# Nanobody design against Lishizhenia TonB

The target is the protein TonB from Lishizhenia.

Target sequence: MKFTKFCLALSLCLMVFGIQAQENPEVPTTTPDEVATFVGGQKAMMTYLIDHVRYPDSAKQEGISGKVYLRFVVEKDGSISSVEVLKGVNELLDAQAKKAIEEMPAWTPAVADGLKVRSYVTLPINFELAK

Starting nanobody, numbered sequentially along the chain: QVQLQESGGGSVQAGGSLRLSCVASGSISDILETDWYRQAPGKQRELVAGIAGNGKIRYGDFVKGRFTISRDNAKNTVYLQMDSLKPEDTAVYYCAALSSEGILNSGYYWGHGTQVTVSS

The predicted pose of the binder on its target:
Amino acid sequence: MKFTKFCLALSLCLMVFGIQAQENPEVPTTTPDEVATFVGGQKAMMTYLIDHVRYPDSAKQEGISGKVYLRFVVEKDGSISSVEVLKGVNELLDAQAKKAIEEMPAWTPAVADGLKVRSYVTLPINFELAK
Amino acid sequence: QVQLQESGGGSVQAGGSLRLSCVASGSISDILETDWYRQAPGKQRELVAGIAGNGKIRYGDFVKGRFTISRDNAKNTVYLQMDSLKPEDTAVYYCAALSSEGILNSGYYWGHGTQVTVSS
């Protein structure tokens, strides 16, 4: 009878459930071995941004333009979290940029030591007026 | 490139205060955010506080109002005022700057760190 192996297997299952007690998220890495990437690369990301960043009509009419710099976290599962404007233009443009980042599809997460890790990504969103 | 130099660390009794300074030099106009991190032996580095270019401030959960980050742009200096210090605050404290030059690759520059030791 392999009663001992059954007990070890049950203990492992209980340890797995016990480990699910929530811990504070680990600090996002700043020096991963492989950086997080938008699925499809830079070109796909630019296509997404063109399609999803809306230039508010009132900002266009007033000639308001510039770059909004955002930092966010790409989670181990590729989801986006903790989107923050670090340096912006105004409330309207900053909100549009933040919304576009928050609505991104999942990224390919960063890798460190062969494991998927949380990482920071910083992006500029450029609101440029037509010539 | 950004260079960061921390100062103000030292030893203090529990309940005491210290003020850390981080002086930035080099490509300082590219700094998007300046942060304080800490690392105790055998522990992961953790966020203490950060101040963004637009002035937004964030704190690590453990701070609970005991620490205050501030910035003096004329001196290119970011401060961390640490009050009500506990032995658990003993760590090396690092200044970090996020630069626009390192976008997508987390563009962080790090200082060498300053030791804070809080005794019972």

All structures and binding outcomes here are computed predictions, not measurements.

Trial 1. With K56R in CDR2 and L98F in CDR3, interaction with the target is predicted to be strongly disfavoured. In the starting design, K56 only grazes target E84 and V85, while L98 rests against target R71. The variant has no reliable pose. A phenyl ring may crowd R71, but the edits cannot be judged separately. The starting design remains the incumbent.

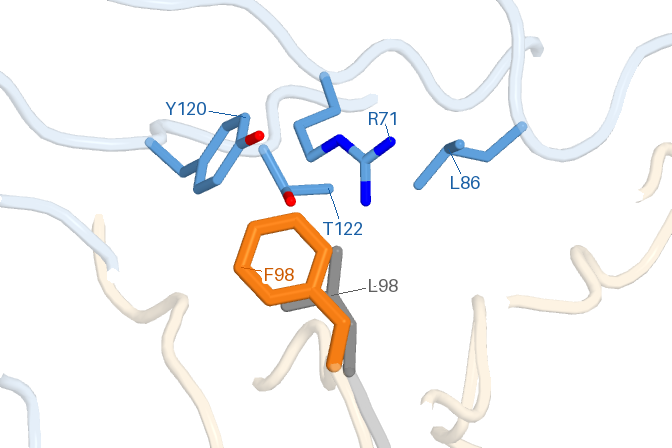
L98F near target R71, L86, Y120 and T122, with the old side chain gray, the new one orange and target residues blue. In every panel, a dashed line is a polar contact in that particular model; a bond that most other predictions lack is treated as absent in the text.

Trial 2. Y108L, in CDR3, is classed as sharply reducing predicted affinity. The tyrosine lies against target T30, in a loop, and Y120, in a strand; with leucine, the model cannot place the binder with confidence. Leucine is hydrophobic too, so the site probably needs the reach or flat face of a ring. The edit is dropped.

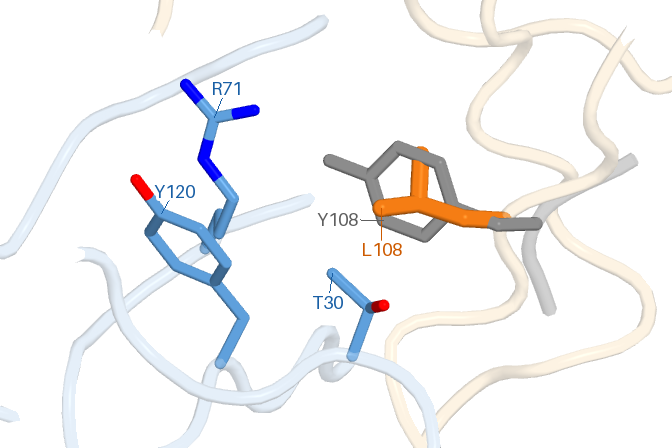
Y108L with target T30, R71 and Y120.

Trial 3. All told, the CDR2 variant G53A is predicted to bind more strongly. The glycine makes a backbone hydrogen bond with target L86, and the alanine packs against neighbouring K87. Its methyl group may cover part of the lysine's aliphatic stem and steady the loop, although framework Y37 loses contact with target V27. This variant becomes the incumbent.

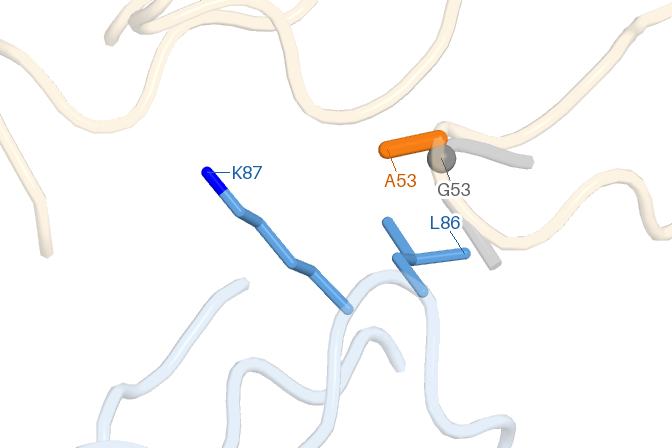
G53A with target L86 and K87.

Trial 4. With A52G in CDR2 and S100T in CDR3, the binder is expected to bind far worse. In the incumbent, A52 sits against target L86 and S100 against target Y69; the variant yields no dependable pose. Glycine removes a methyl group and loosens the backbone, while threonine adds a branch near Y69. Either could be responsible, and neither is kept.

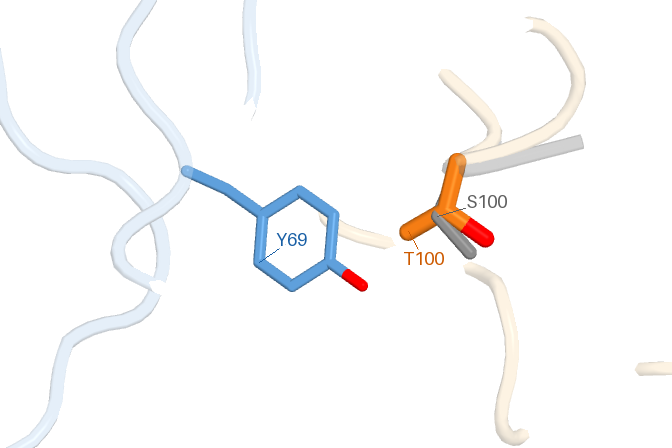
S100T beside target Y69, with the variant overlaid on the incumbent's pose.

Trial 5. Under N54Y in CDR2 and Y108T in CDR3, predicted affinity falls steeply. N54 hydrogen-bonds to the backbone of target V85 and pairs backbone to backbone with L86, an arrangement a bulky tyrosine might disturb. Y108T removes the ring that touches target T30, which trial 2 suggests could be damaging enough alone. No trustworthy pose emerges, and the incumbent stands.

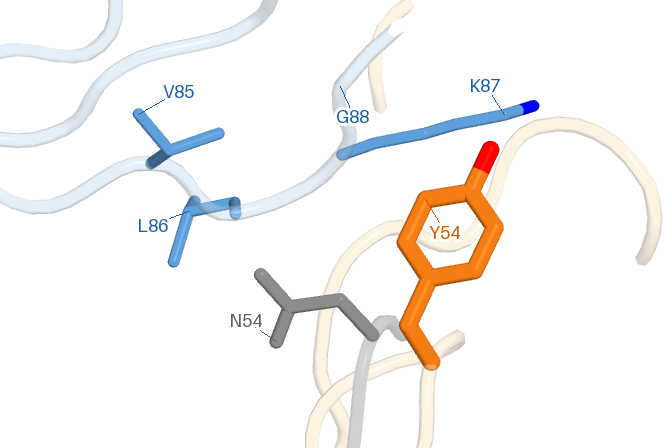
N54Y with target V85, L86, K87 and G88.

Trial 6. With A53G and L98Q, the modelled interaction is heavily disfavoured. The reversion removes the methyl group that meets target K87, and glutamine puts a polar amide where L98 lightly brushes target L86 and T122. The pose becomes uncertain. Since the starting design accommodates G53, suspicion leans toward L98Q, though it is not tested alone. Both edits are discarded.

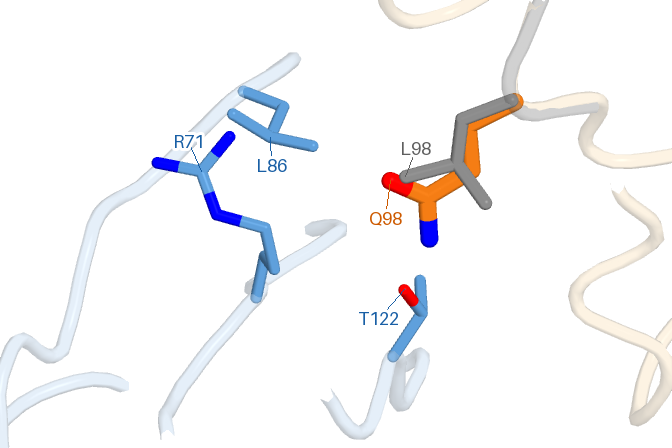
L98Q near target R71, L86 and T122, with the variant overlaid on the incumbent's pose.

Trial 7. E33A in CDR1 with I103L in CDR3 is classed as enhancing predicted affinity. Alanine gives up the salt bridge from E33 to target R71 but still packs on L86. Binder D35 now forms a salt bridge with R71, and Y108 hydrogen-bonds to it, so the arginine may simply have found better partners. L103 settles against target P124, which the isoleucine only skims. Binder Y37 regains target V27, while K56 loses a salt bridge to target E84 and L104 loses contact with M45 in a target helix. Both edits enter the incumbent, with their separate contributions unknown.

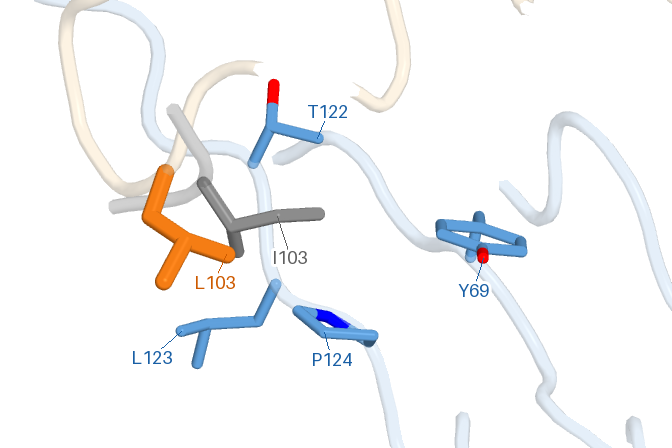
I103L with target Y69, T122, L123 and P124.

Trial 8. Overall, the Y108W variant is predicted to bind the target more tightly. Tryptophan keeps the contacts with target T30 and Y120 and replaces the tyrosine's hydrogen bond to R71 with packing against it. Framework W110 also gains a hydrogen bond to T30. A broad indole ring is a good general partner for arginine, and the result fits the need for an aromatic surface inferred in trial 2. The edit is carried forward.

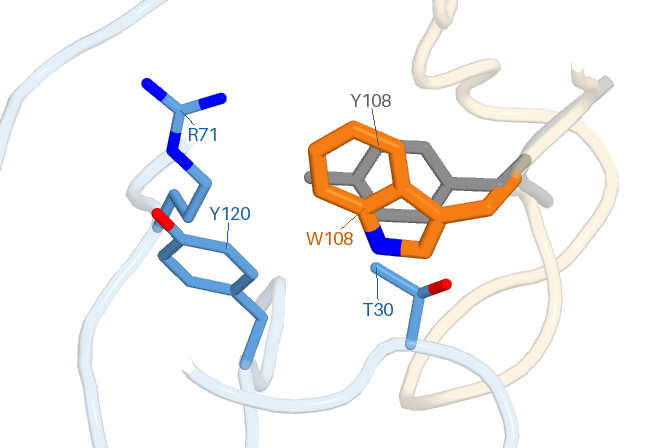
Y108W with target T30, R71 and Y120.

Trial 9. With R58N in CDR2 and L98I in CDR3, the binder is expected to bind much worse. R58 lies near the like charge of target R71, but also hydrogen-bonds to Y120; asparagine loses that bond and makes only glancing contacts. I98 still meets R71 but no longer packs on target T122. Binder L103, W108 and W110 also lose interactions with target Y69, R71 and T30, respectively. Any relief of charge repulsion seems outweighed by the poorer fit, and the pair is rejected.

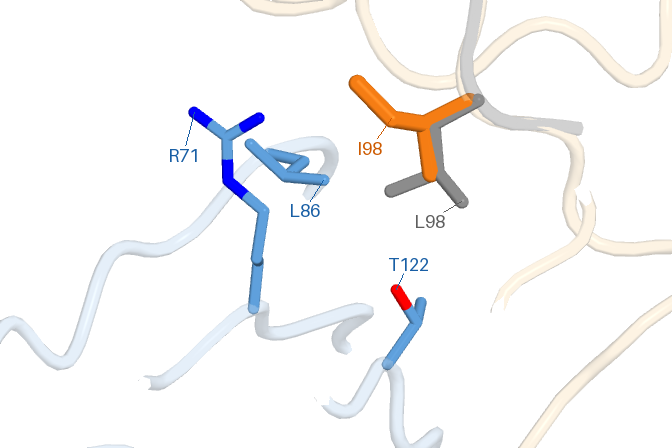
L98I with target R71, L86 and T122.

Trial 10. Under A52S and L103S, computed affinity drops a long way. S52 retains the alanine's contact with target L86, whereas S103 has no stable contact in place of the leucine's packing on target Y69, T122 and P124. Binder R58 trades its hydrogen bond to target Y120 for a salt bridge with E84, and W110 loses its bond to T30. The missing hydrophobic bulk at 103 is the likelier cause, though not an isolated one. The incumbent is unchanged.

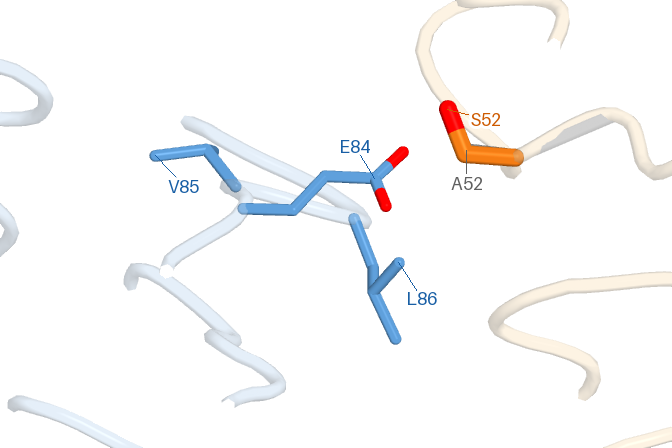
A52S with target E84, V85 and L86.

Trial 11. With K56S, interaction with the target is predicted to be essentially unaffected. The lysine only brushes target V85, and the serine is similarly peripheral to E84 and V85. The charge and length of this CDR2 side chain appear to contribute little here. The incumbent keeps K56.

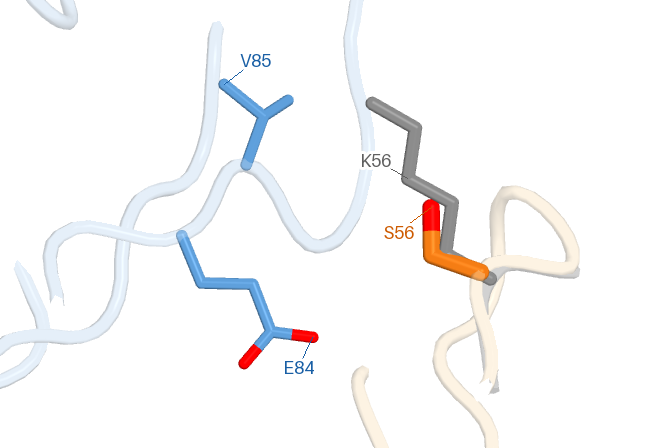
K56S with target E84 and V85.

Trial 12. N105T, in CDR3, is classed as reducing predicted affinity. The asparagine lies against V35 in a target loop, but threonine makes no lasting contact, and binder W108 stops packing on target R71. The shorter, branched side chain may miss V35 and shift the neighbouring part of CDR3. The edit is not retained.

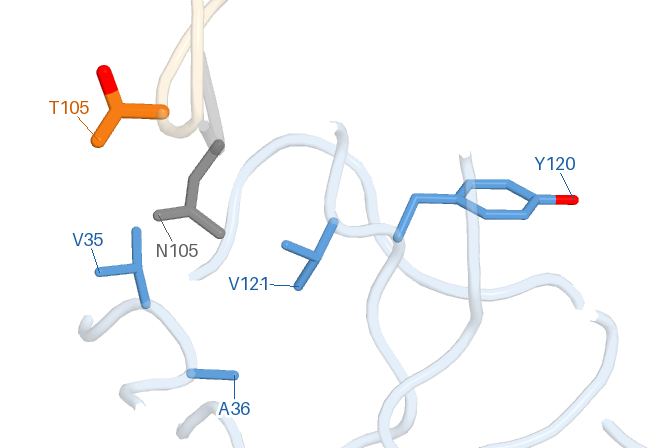
N105T with target V35, A36, Y120 and V121.

Trial 13. Taken together, D35Q in CDR1 and A53E in CDR2 are predicted to weaken binding greatly. Glutamine removes the charge with which binder D35 pairs with target R71. Glutamate might seem to suit target K87, but it adds bulk where A53 packs on that lysine and hydrogen-bonds to the L86 backbone. The model finds no convincing pose, leaving the cause unresolved. The incumbent stays.

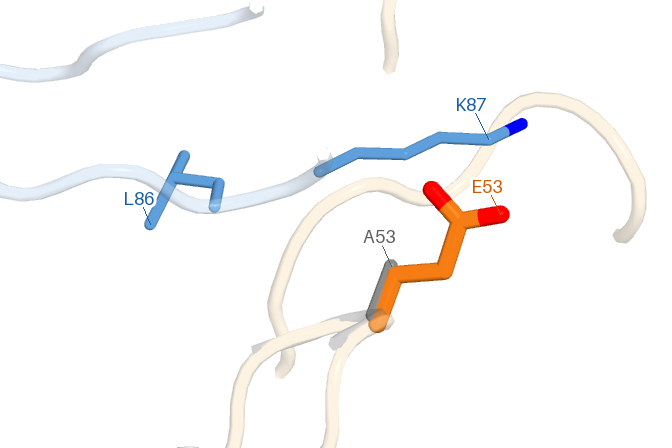
A53E beside target L86 and K87, with the variant overlaid on the incumbent's pose.

Trial 14. With N105P in place, the binder is expected to bind worse. Proline keeps only a faint contact with target V35, and adjacent L104 loses its backbone hydrogen bond to target T122. Binder W108 also comes off R71, and W110 loses its bond to T30. Proline's constrained backbone probably distorts CDR3 where it runs along the target strand. N105 is kept.

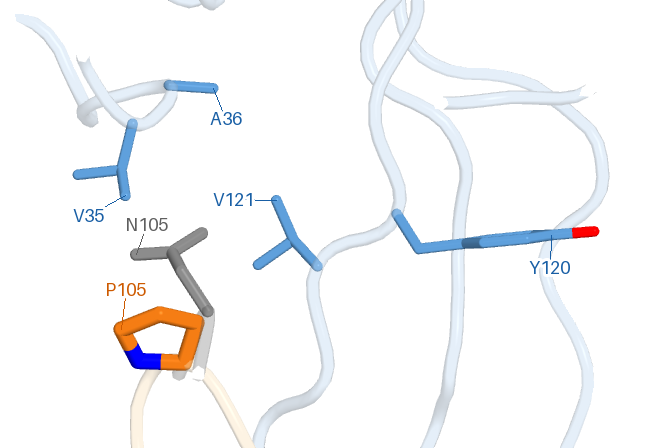
N105P with target V35, A36, Y120 and V121.

Trial 15. Under S29I in CDR1 and S100L in CDR3, predicted affinity moves downward. S29 just reaches target K87, and isoleucine finds no consistent contact. L100 meets target Y69 as the serine does, but binder L103 loses Y69 and W108 loses R71. The larger residue at 100 may displace its CDR3 neighbours, though S29I could also contribute. Neither edit is adopted.

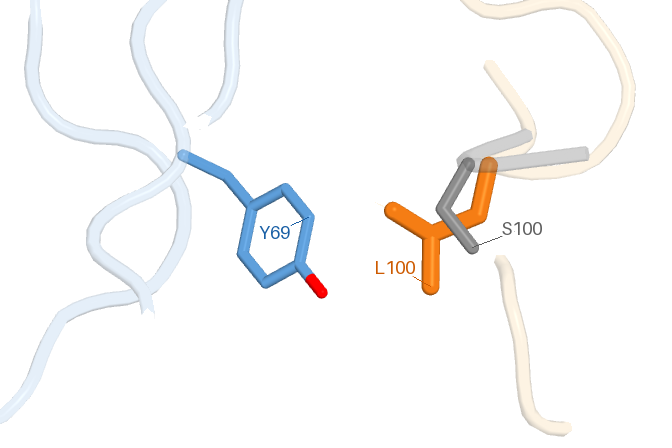
S100L with target Y69.

The best design is the incumbent from trial 8, carrying E33A, G53A, I103L and Y108W. It has a confidently modelled interface and is predicted to bind far better than the starting design.

Final sequence: QVQLQESGGGSVQAGGSLRLSCVASGSISDILATDWYRQAPGKQRELVAGIAANGKIRYGDFVKGRFTISRDNAKNTVYLQMDSLKPEDTAVYYCAALSSEGLLNSGWYWGHGTQVTVSS

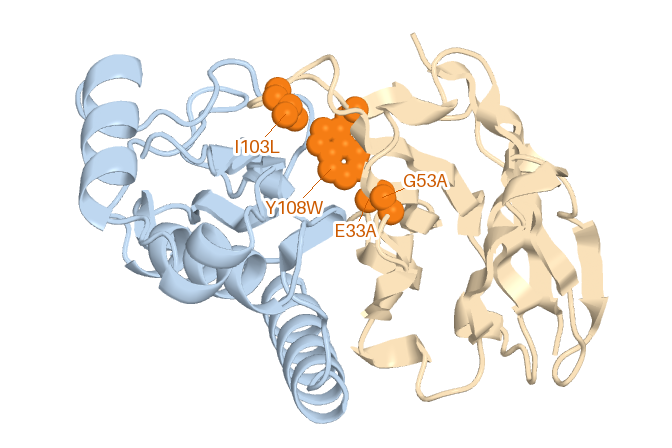
The whole final complex, with the target pale blue, the binder pale orange and side chains that differ from the start shown as orange spheres.

The predictions favour a binder that covers the target's strands and pairs with their backbone at L86 and T122. Around target R71, they favour an acidic partner at binder 35, leucine at 98 and a large aromatic at 108, where tryptophan does best and also reaches T30 and Y120. Binder R58 supplies a hydrogen bond to Y120 despite the nearby positive charge.

Along target V85 to K87, the preferred design has L32, small alanines at 33, 52 and 53, and a hydrogen-bonding N54. In CDR3, it places a small serine at 100 against target Y69, leucine at 103 across Y69, T122 and P124, and leucine at 104 against M45 and L123. N105 meets target V35, and framework Y37 and W110 reach target V27 and T30. Binder position 56 tolerates serine.

The clearest things to avoid, on these predictions, are losing the ring at 108 and putting threonine or proline at 105. Replacing L98 or D35, enlarging 53 beyond alanine, enlarging 54 or 100, and making 103 small and polar also look unfavourable, although that evidence comes only from paired edits.